# A nanobody against the helix and strand face of DinB

A lone histidine stood out at this site, set in a helix among mostly hydrophobic and acidic residues, with strands forming the rest of the surface. The target was the damage-inducible protein DinB from the Bacteroidota/Chlorobiota group, possibly a single domain of it, and the binder was a 116-residue nanobody. All structures and binding effects here were computed, not measured, and may be mistaken.

Target sequence: MTNKEFFIRTWESEMAPTLSSINGLPEDMTKLSYRCNEKAKSAEELISHYLGHVEVMNNSLDNFIADEKTATKKFDSREDAAQYFEKNAKELIEKLKSIDDKTWDEQIISFRLDGKELFAFPMGDTFWMFMFDIIHHRGQLSTYYRTMGVRNPQIYGPTAEDMEAMAAGKK

Starting nanobody: EVQLVESGGGLVQAGGSLRLFCAASGFISSLYILAWLRQAPGKRREWVALINGDLRTWYADSVKDRFTISRDNAKNTVSLQMNSLKPEDTAIYFCARQTPFQEALWGQGTQVTVSS

The predicted pose of the binder on its target:
Amino acid sequence: MTNKEFFIRTWESEMAPTLSSINGLPEDMTKLSYRCNEKAKSAEELISHYLGHVEVMNNSLDNFIADEKTATKKFDSREDAAQYFEKNAKELIEKLKSIDDKTWDEQIISFRLDGKELFAFPMGDTFWMFMFDIIHHRGQLSTYYRTMGVRNPQIYGPTAEDMEAMAAGKK
Amino acid sequence: EVQLVESGGGLVQAGGSLRLFCAASGFISSLYILAWLRQAPGKRREWVALINGDLRTWYADSVKDRFTISRDNAKNTVSLQMNSLKPEDTAIYFCARQTPFQEALWGQGTQVTVSS
């Protein structure tokens, strides 16, 4: 299994957990203004950030520039956010299948923030950096759901609600 | 807090060699990707060579097979051996410590001038 193939397999397996994090959001998108303190990202800022990574990864395959934007992307509904993620995540898989292993292993990508270059990494290192950052911020968001008035979605295992249902003989 | 200082630049004839050095004032974890970049007059700064903590290396096509990056984690140094130098290699050379999602830490640069 090549380095690129291992990334694609991991990316595919992580799509469902990320979709669960989106589909678990409150239907009332105004609740996404919640932040756990004044210096933390809001739920809206978190999903804008980690869902935006996927579009940036896609674009970087065209010109080898990964340009992050600090502006917050707003979604009209959780369904729009889910569609945005799913479209970009599937497109990424198709683009990666057309890229040879030498390019994955050797091509340098310039990482920029609002156009300003911060560093440059090999493509593989860049894509794993984005993968880990998505998982990280998805984990931050997982602490917000109950305060936003909804149940935690199941991500990597049963929730407290699931465990309570199991203990009571419910499902 | 950590400072990077480049040295070893100078004037050299085409076909010659130079070795650049970059010393850090403090510890640099093997997890960082270290780099040499260059900026020629009137040009954008460009990546020349990268090295990771496992000593795997990457080179720009323009310098491949002529330049060699190396690092010594115990001494907190990175170096660039430049062979078969060409006039188009004339630039200020910078070393950098790169961290995901953060601005790279740069040195002040050292001038390399290759005369025909």

Nanobody positions were numbered sequentially, not by an antibody scheme. At the start, the binder's F101 in CDR3 lay against that histidine, target H53, while CDR2 reached target D105, E106, I108 and P122. A script chose the nanobody substitutions, and each trial was built on and compared with the baseline, the best design so far.

## CDR2 and the base of CDR3

With R56K/T99Q, the modelled interface improved. R56 had rested on target D105 and hydrogen-bonded to its backbone, whereas K56 only grazed it. Q99, like the threonine before it, hardly reached target F119 and F121. These contacts did not explain the gain. The pair became the baseline.

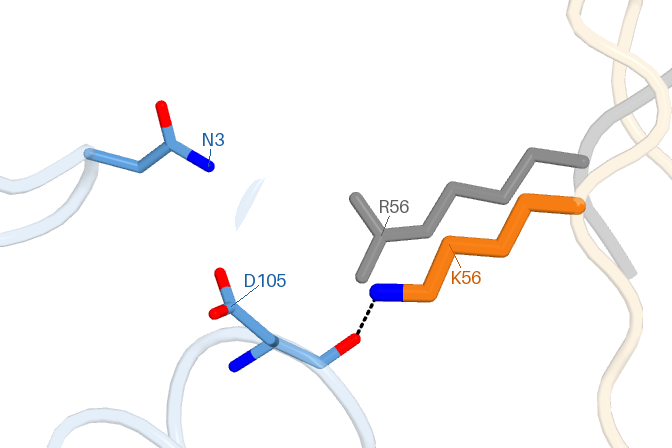
R56K near target N3 and D105, with the old side chain gray, the new one orange and target residues blue. Each close-up shows one of several predicted models, with close polar atoms joined by dashes; the description keeps to bonds found in a majority of the models.

K56Y/Q98M made the modelled interface deteriorate sharply. The variant could not be placed reliably, so its contacts were unknown. Q98 had lain against target F119 and F121 and hydrogen-bonded to the A120 backbone. Tyrosine also removed a positive charge near the acidic target D105, and either change could have mattered.

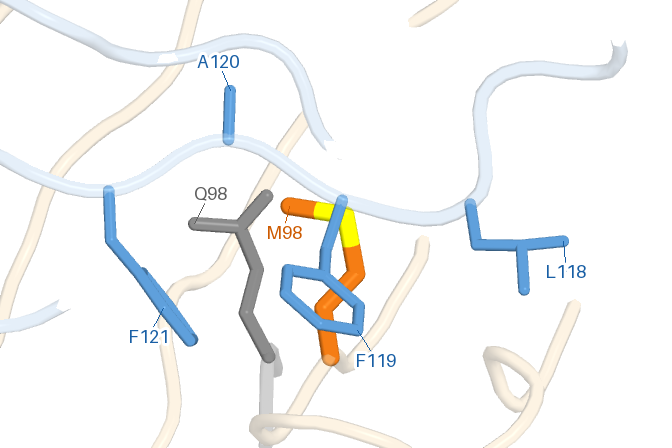
Q98M beside target L118, F119, A120 and F121.

## The CDR3 tip and the strand-facing residues

The modelled interface deteriorated greatly under L50K/F101M, and no dependable pose emerged. F101 had nestled among target H53, F111, M129, F130 and D133, a largely hydrophobic pocket that a flexible methionine might fill less well than a flat ring. Lysine meanwhile put a charge where L50 had met the nonpolar target I108.

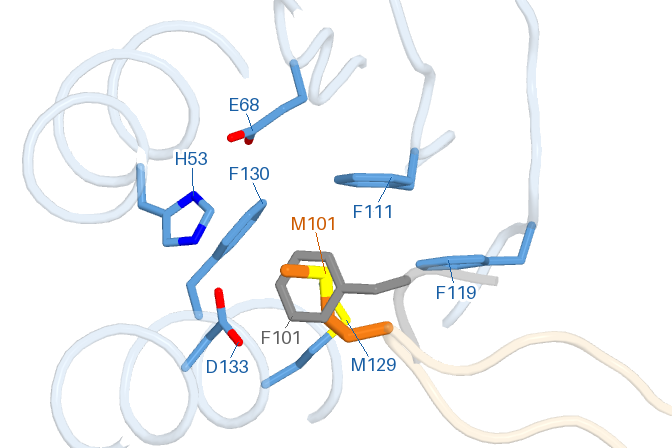
F101M among target H53, F111, M129, F130 and D133.

After I33T/W58F, the modelled interface deteriorated. In CDR1, the smaller T33 kept target F121 but lost D125. F58 still covered target E106, I108 and P122, but without tryptophan's ring NH it could not hydrogen-bond to the D105 backbone. Either loss may have contributed.

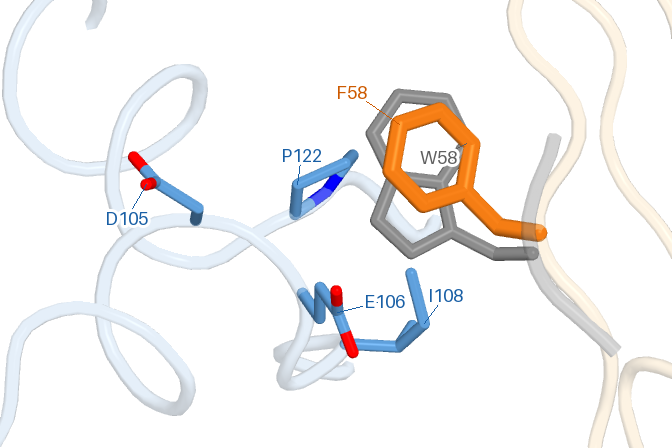
W58F with target D105, E106, I108 and P122.

L50K/A104Y brought a large deterioration of the modelled interface, leaving the pose uncertain. Lysine again replaced the leucine against target I108. A104 had shared a backbone hydrogen bond with target L118, which tyrosine could in principle keep, although its bulk might have crowded the strand.

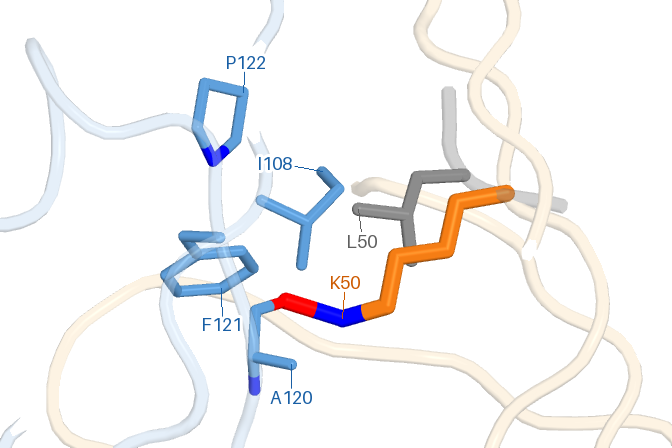
L50K near target I108, A120, F121 and P122.

For F101L/E103D, too, the modelled interface deteriorated severely. No trustworthy arrangement was found. Leucine preserved the hydrophobic character of position 101 but not its aromatic ring, and aspartate shortened a side chain that had leaned on target L118.

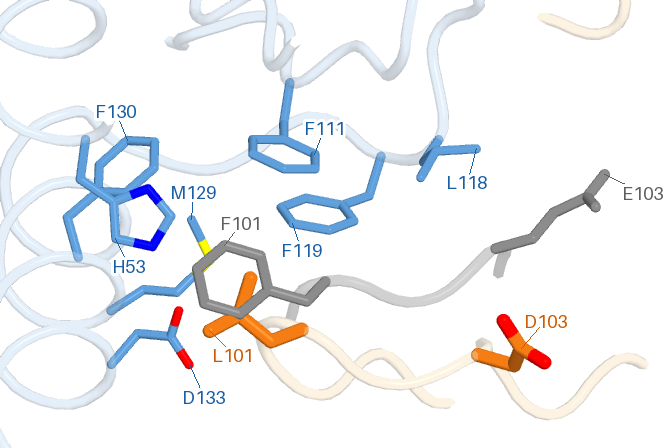
F101L and E103D with target H53, F111, L118, M129 and F130.

Q99I/F101M caused the modelled interface to deteriorate steeply, again without a settled pose. Q99 had only brushed target F119 and F121, so the ring missing from position 101 seemed the likelier cause, though a branched isoleucine could also have reshaped the loop.

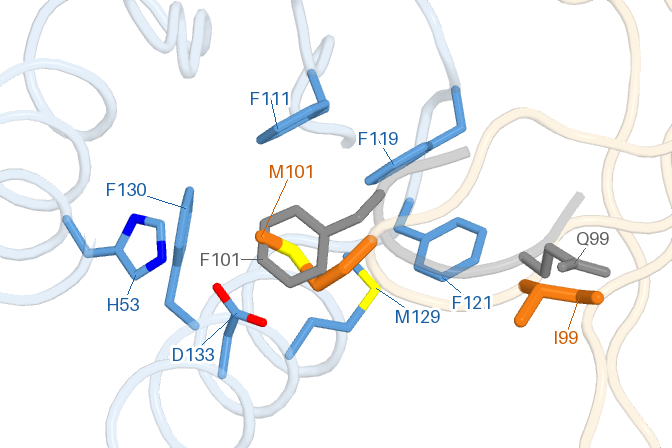
F101M and Q99I with target H53, F111, F119, F121 and M129.

## CDR2 and the CDR3 backbone

The modelled interface deteriorated with W58F/Q102E. F58 once more kept its nonpolar contacts and gave up the hydrogen bond to target D105. Position 102 remained at the fringe of target L118 and F119. The lost bond was the visible difference, but the added negative charge could not be excluded as a cause.

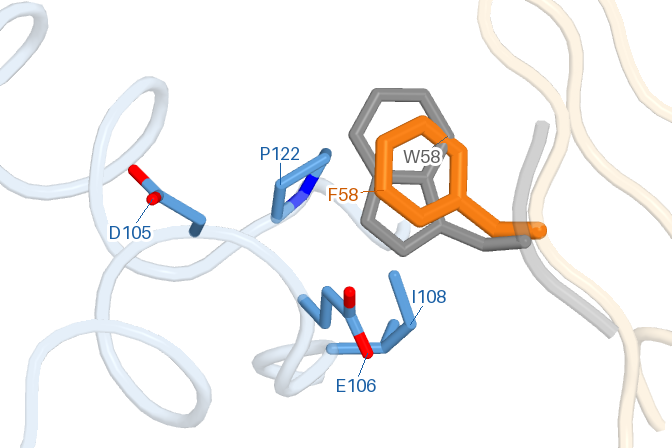
W58F beside target D105, E106, I108 and P122.

On L50P/P100K, the modelled interface deteriorated heavily, and the binder's position could not be established. Proline at position 50 risked distorting a binder strand. Lysine removed the rigid P100 from against target F121 and M129, bringing charge and flexibility next to F101.

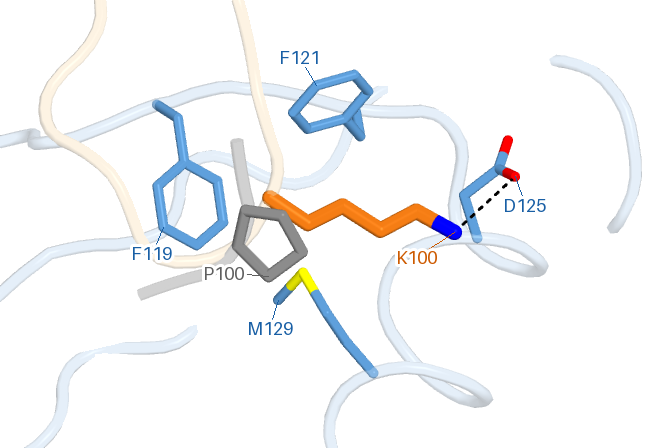
P100K near target F119, F121, D125 and M129.

W58F/A104P led to a marked deterioration of the modelled interface. P104 touched target L118 but lost the backbone hydrogen bond, consistent with proline's lack of an amide hydrogen. F58 lost both the target D105 bond and the E106 contact, and the binder's L50 parted from target I108. Losing polar anchors in both loops probably loosened the fit.

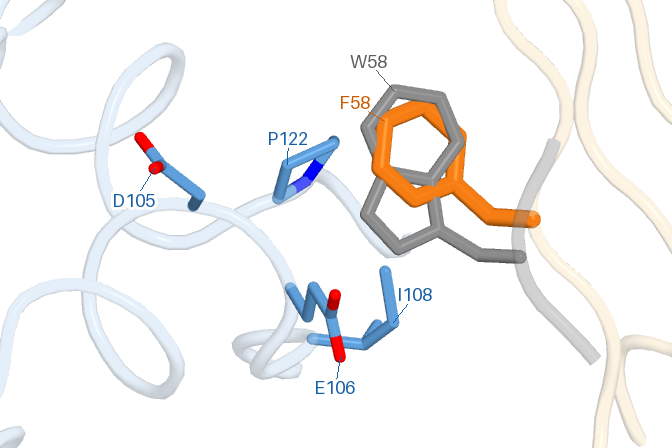
W58F and the surrounding target D105, E106, I108 and P122.

## Around the target's strand phenylalanines and proline

With I33T/Q98I, the modelled interface improved. T33 retained target F121 and lost D125, while I98 stayed against F119 and F121 without glutamine's hydrogen bond to the A120 backbone. Elsewhere, the binder's L50 moved from target I108 to P122, and its P100 left target F121. A hydrophobic side chain plausibly suited the aromatic rings better than an amide, though neither substitution was tested alone. Both joined R56K/T99Q in the baseline.

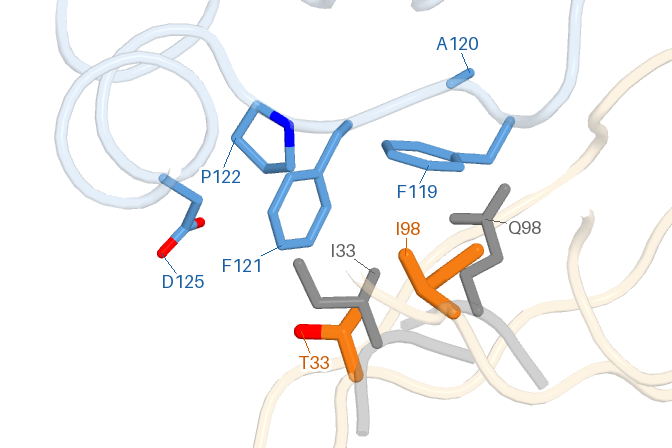
Q98I and I33T with target F119, A120, F121, P122 and D125.

W58F/P100M made the modelled interface deteriorate drastically, with no credible pose. Phenylalanine lacked the donor for the target D105 backbone, and methionine replaced the proline resting on target M129. That proline may have held the CDR3 tip in shape.

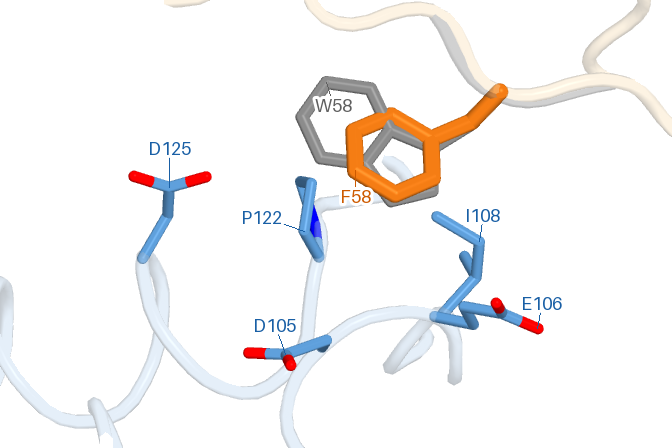
W58F near target D105, E106, I108 and P122, with the variant laid onto the earlier design's pose.

A large deterioration of the modelled interface followed L50F/I98L. F50 met target I108 and A120 instead of P122, and L98 kept F121 but lost F119. The binder's W47 and W58 both left target I108, with W47 gaining contact with F119 and a hydrogen bond to E117. Binder K64 also approached the like-charged target K102. The larger ring may have forced this rearrangement.

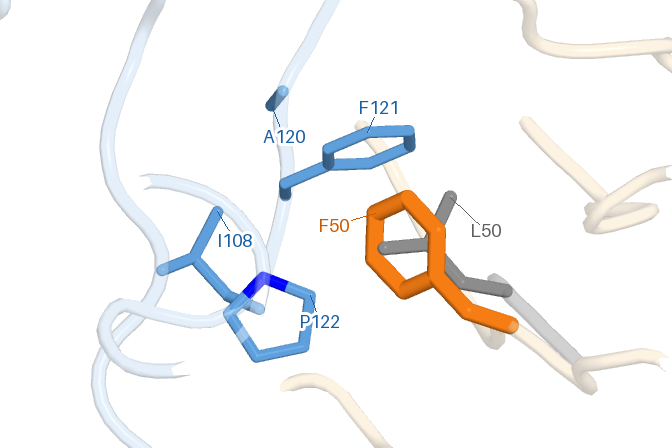
L50F among target I108, A120, F121 and P122.

Under W58F/I98M, the modelled interface deteriorated substantially. F58 lacked the target D105 bond, and M98, like leucine, reached F121 but not F119. The binder's L50 lost target P122, and its F101 lost target H53. Isoleucine's branching close to the backbone may have helped it span both phenylalanines.

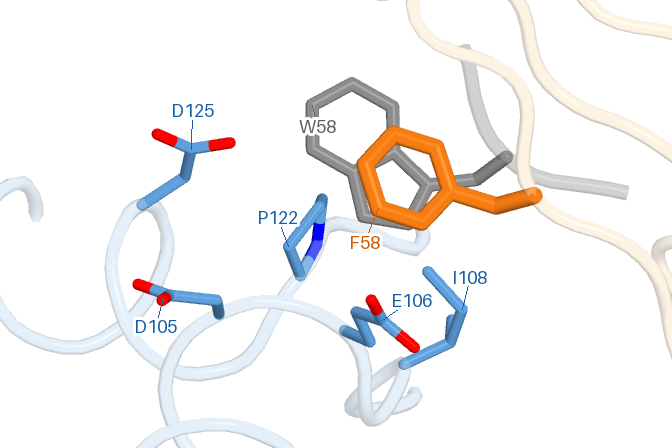
W58F alongside target D105, E106, I108, P122 and D125.

## The histidine pocket and its flanks

The modelled interface deteriorated strongly with L50N/F101D, and the pose was unresolved. Asparagine put a polar group where leucine had met target P122. Aspartate offered the pocket a negative charge, likely costly among nonpolar residues and beside target D133.

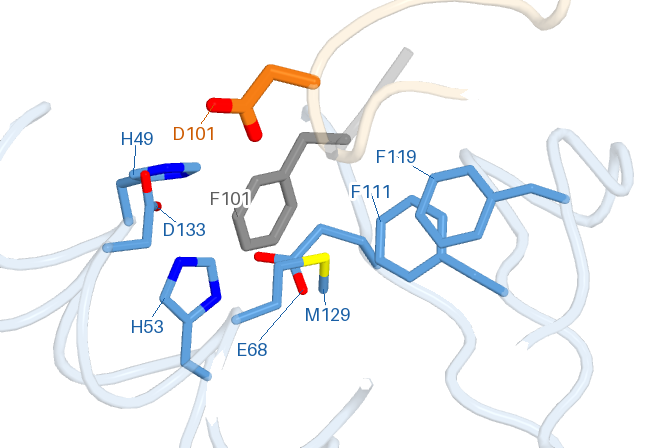
F101D with target H49, H53, F111, M129 and D133.

P100A/F101L produced a major deterioration of the modelled interface, with no reliable placement. Alanine removed the ring that had touched target M129 and constrained the loop, while leucine removed the aromatic group from the pocket. Their effects could not be separated.

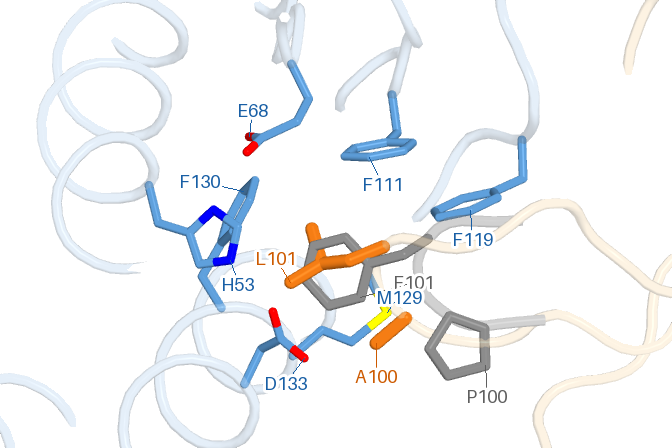
F101L and P100A with target H53, F111, M129, F130 and D133.

## What this target wants from a binder

The best design carried I33T/R56K/Q98I/T99Q. Its modelled interface was greatly improved over the start, although it was predicted with only moderate confidence.

Final nanobody: EVQLVESGGGLVQAGGSLRLFCAASGFISSLYTLAWLRQAPGKRREWVALINGDLKTWYADSVKDRFTISRDNAKNTVSLQMNSLKPEDTAIYFCARIQPFQEALWGQGTQVTVSS

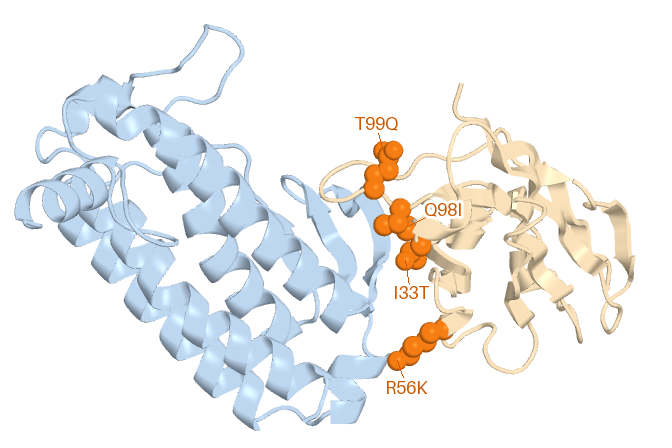
The final complex, with the target pale blue, the binder pale orange and side chains that differ from the start as orange spheres.

Because substitutions came in pairs, preferences at single positions remained inferences. The predictions favored an aromatic F101 in the pocket of target H53, F111, M129, F130 and D133, preceded by a rigid P100 against target M129. Along the strands, they favored a hydrophobic I98 spanning target F119 and F121, with T33 beside F121. They also favored a small A104, whose backbone bonded to target L118, with E103 resting on the same residue.

In CDR2, the predictions favored leucine at position 50 against target P122, and tryptophan at 58, covering target E106, I108 and P122 while donating a hydrogen bond to the D105 backbone. K56 also bonded to that backbone in the final model, and the framework's W47 lay on target I108 and A120.

The changes to avoid, on these predictions, were nonaromatic residues at binder position 101, replacement of P100, phenylalanine at 58, leucine or methionine at 98, proline or tyrosine at 104, and charged, polar, aromatic or proline residues at 50.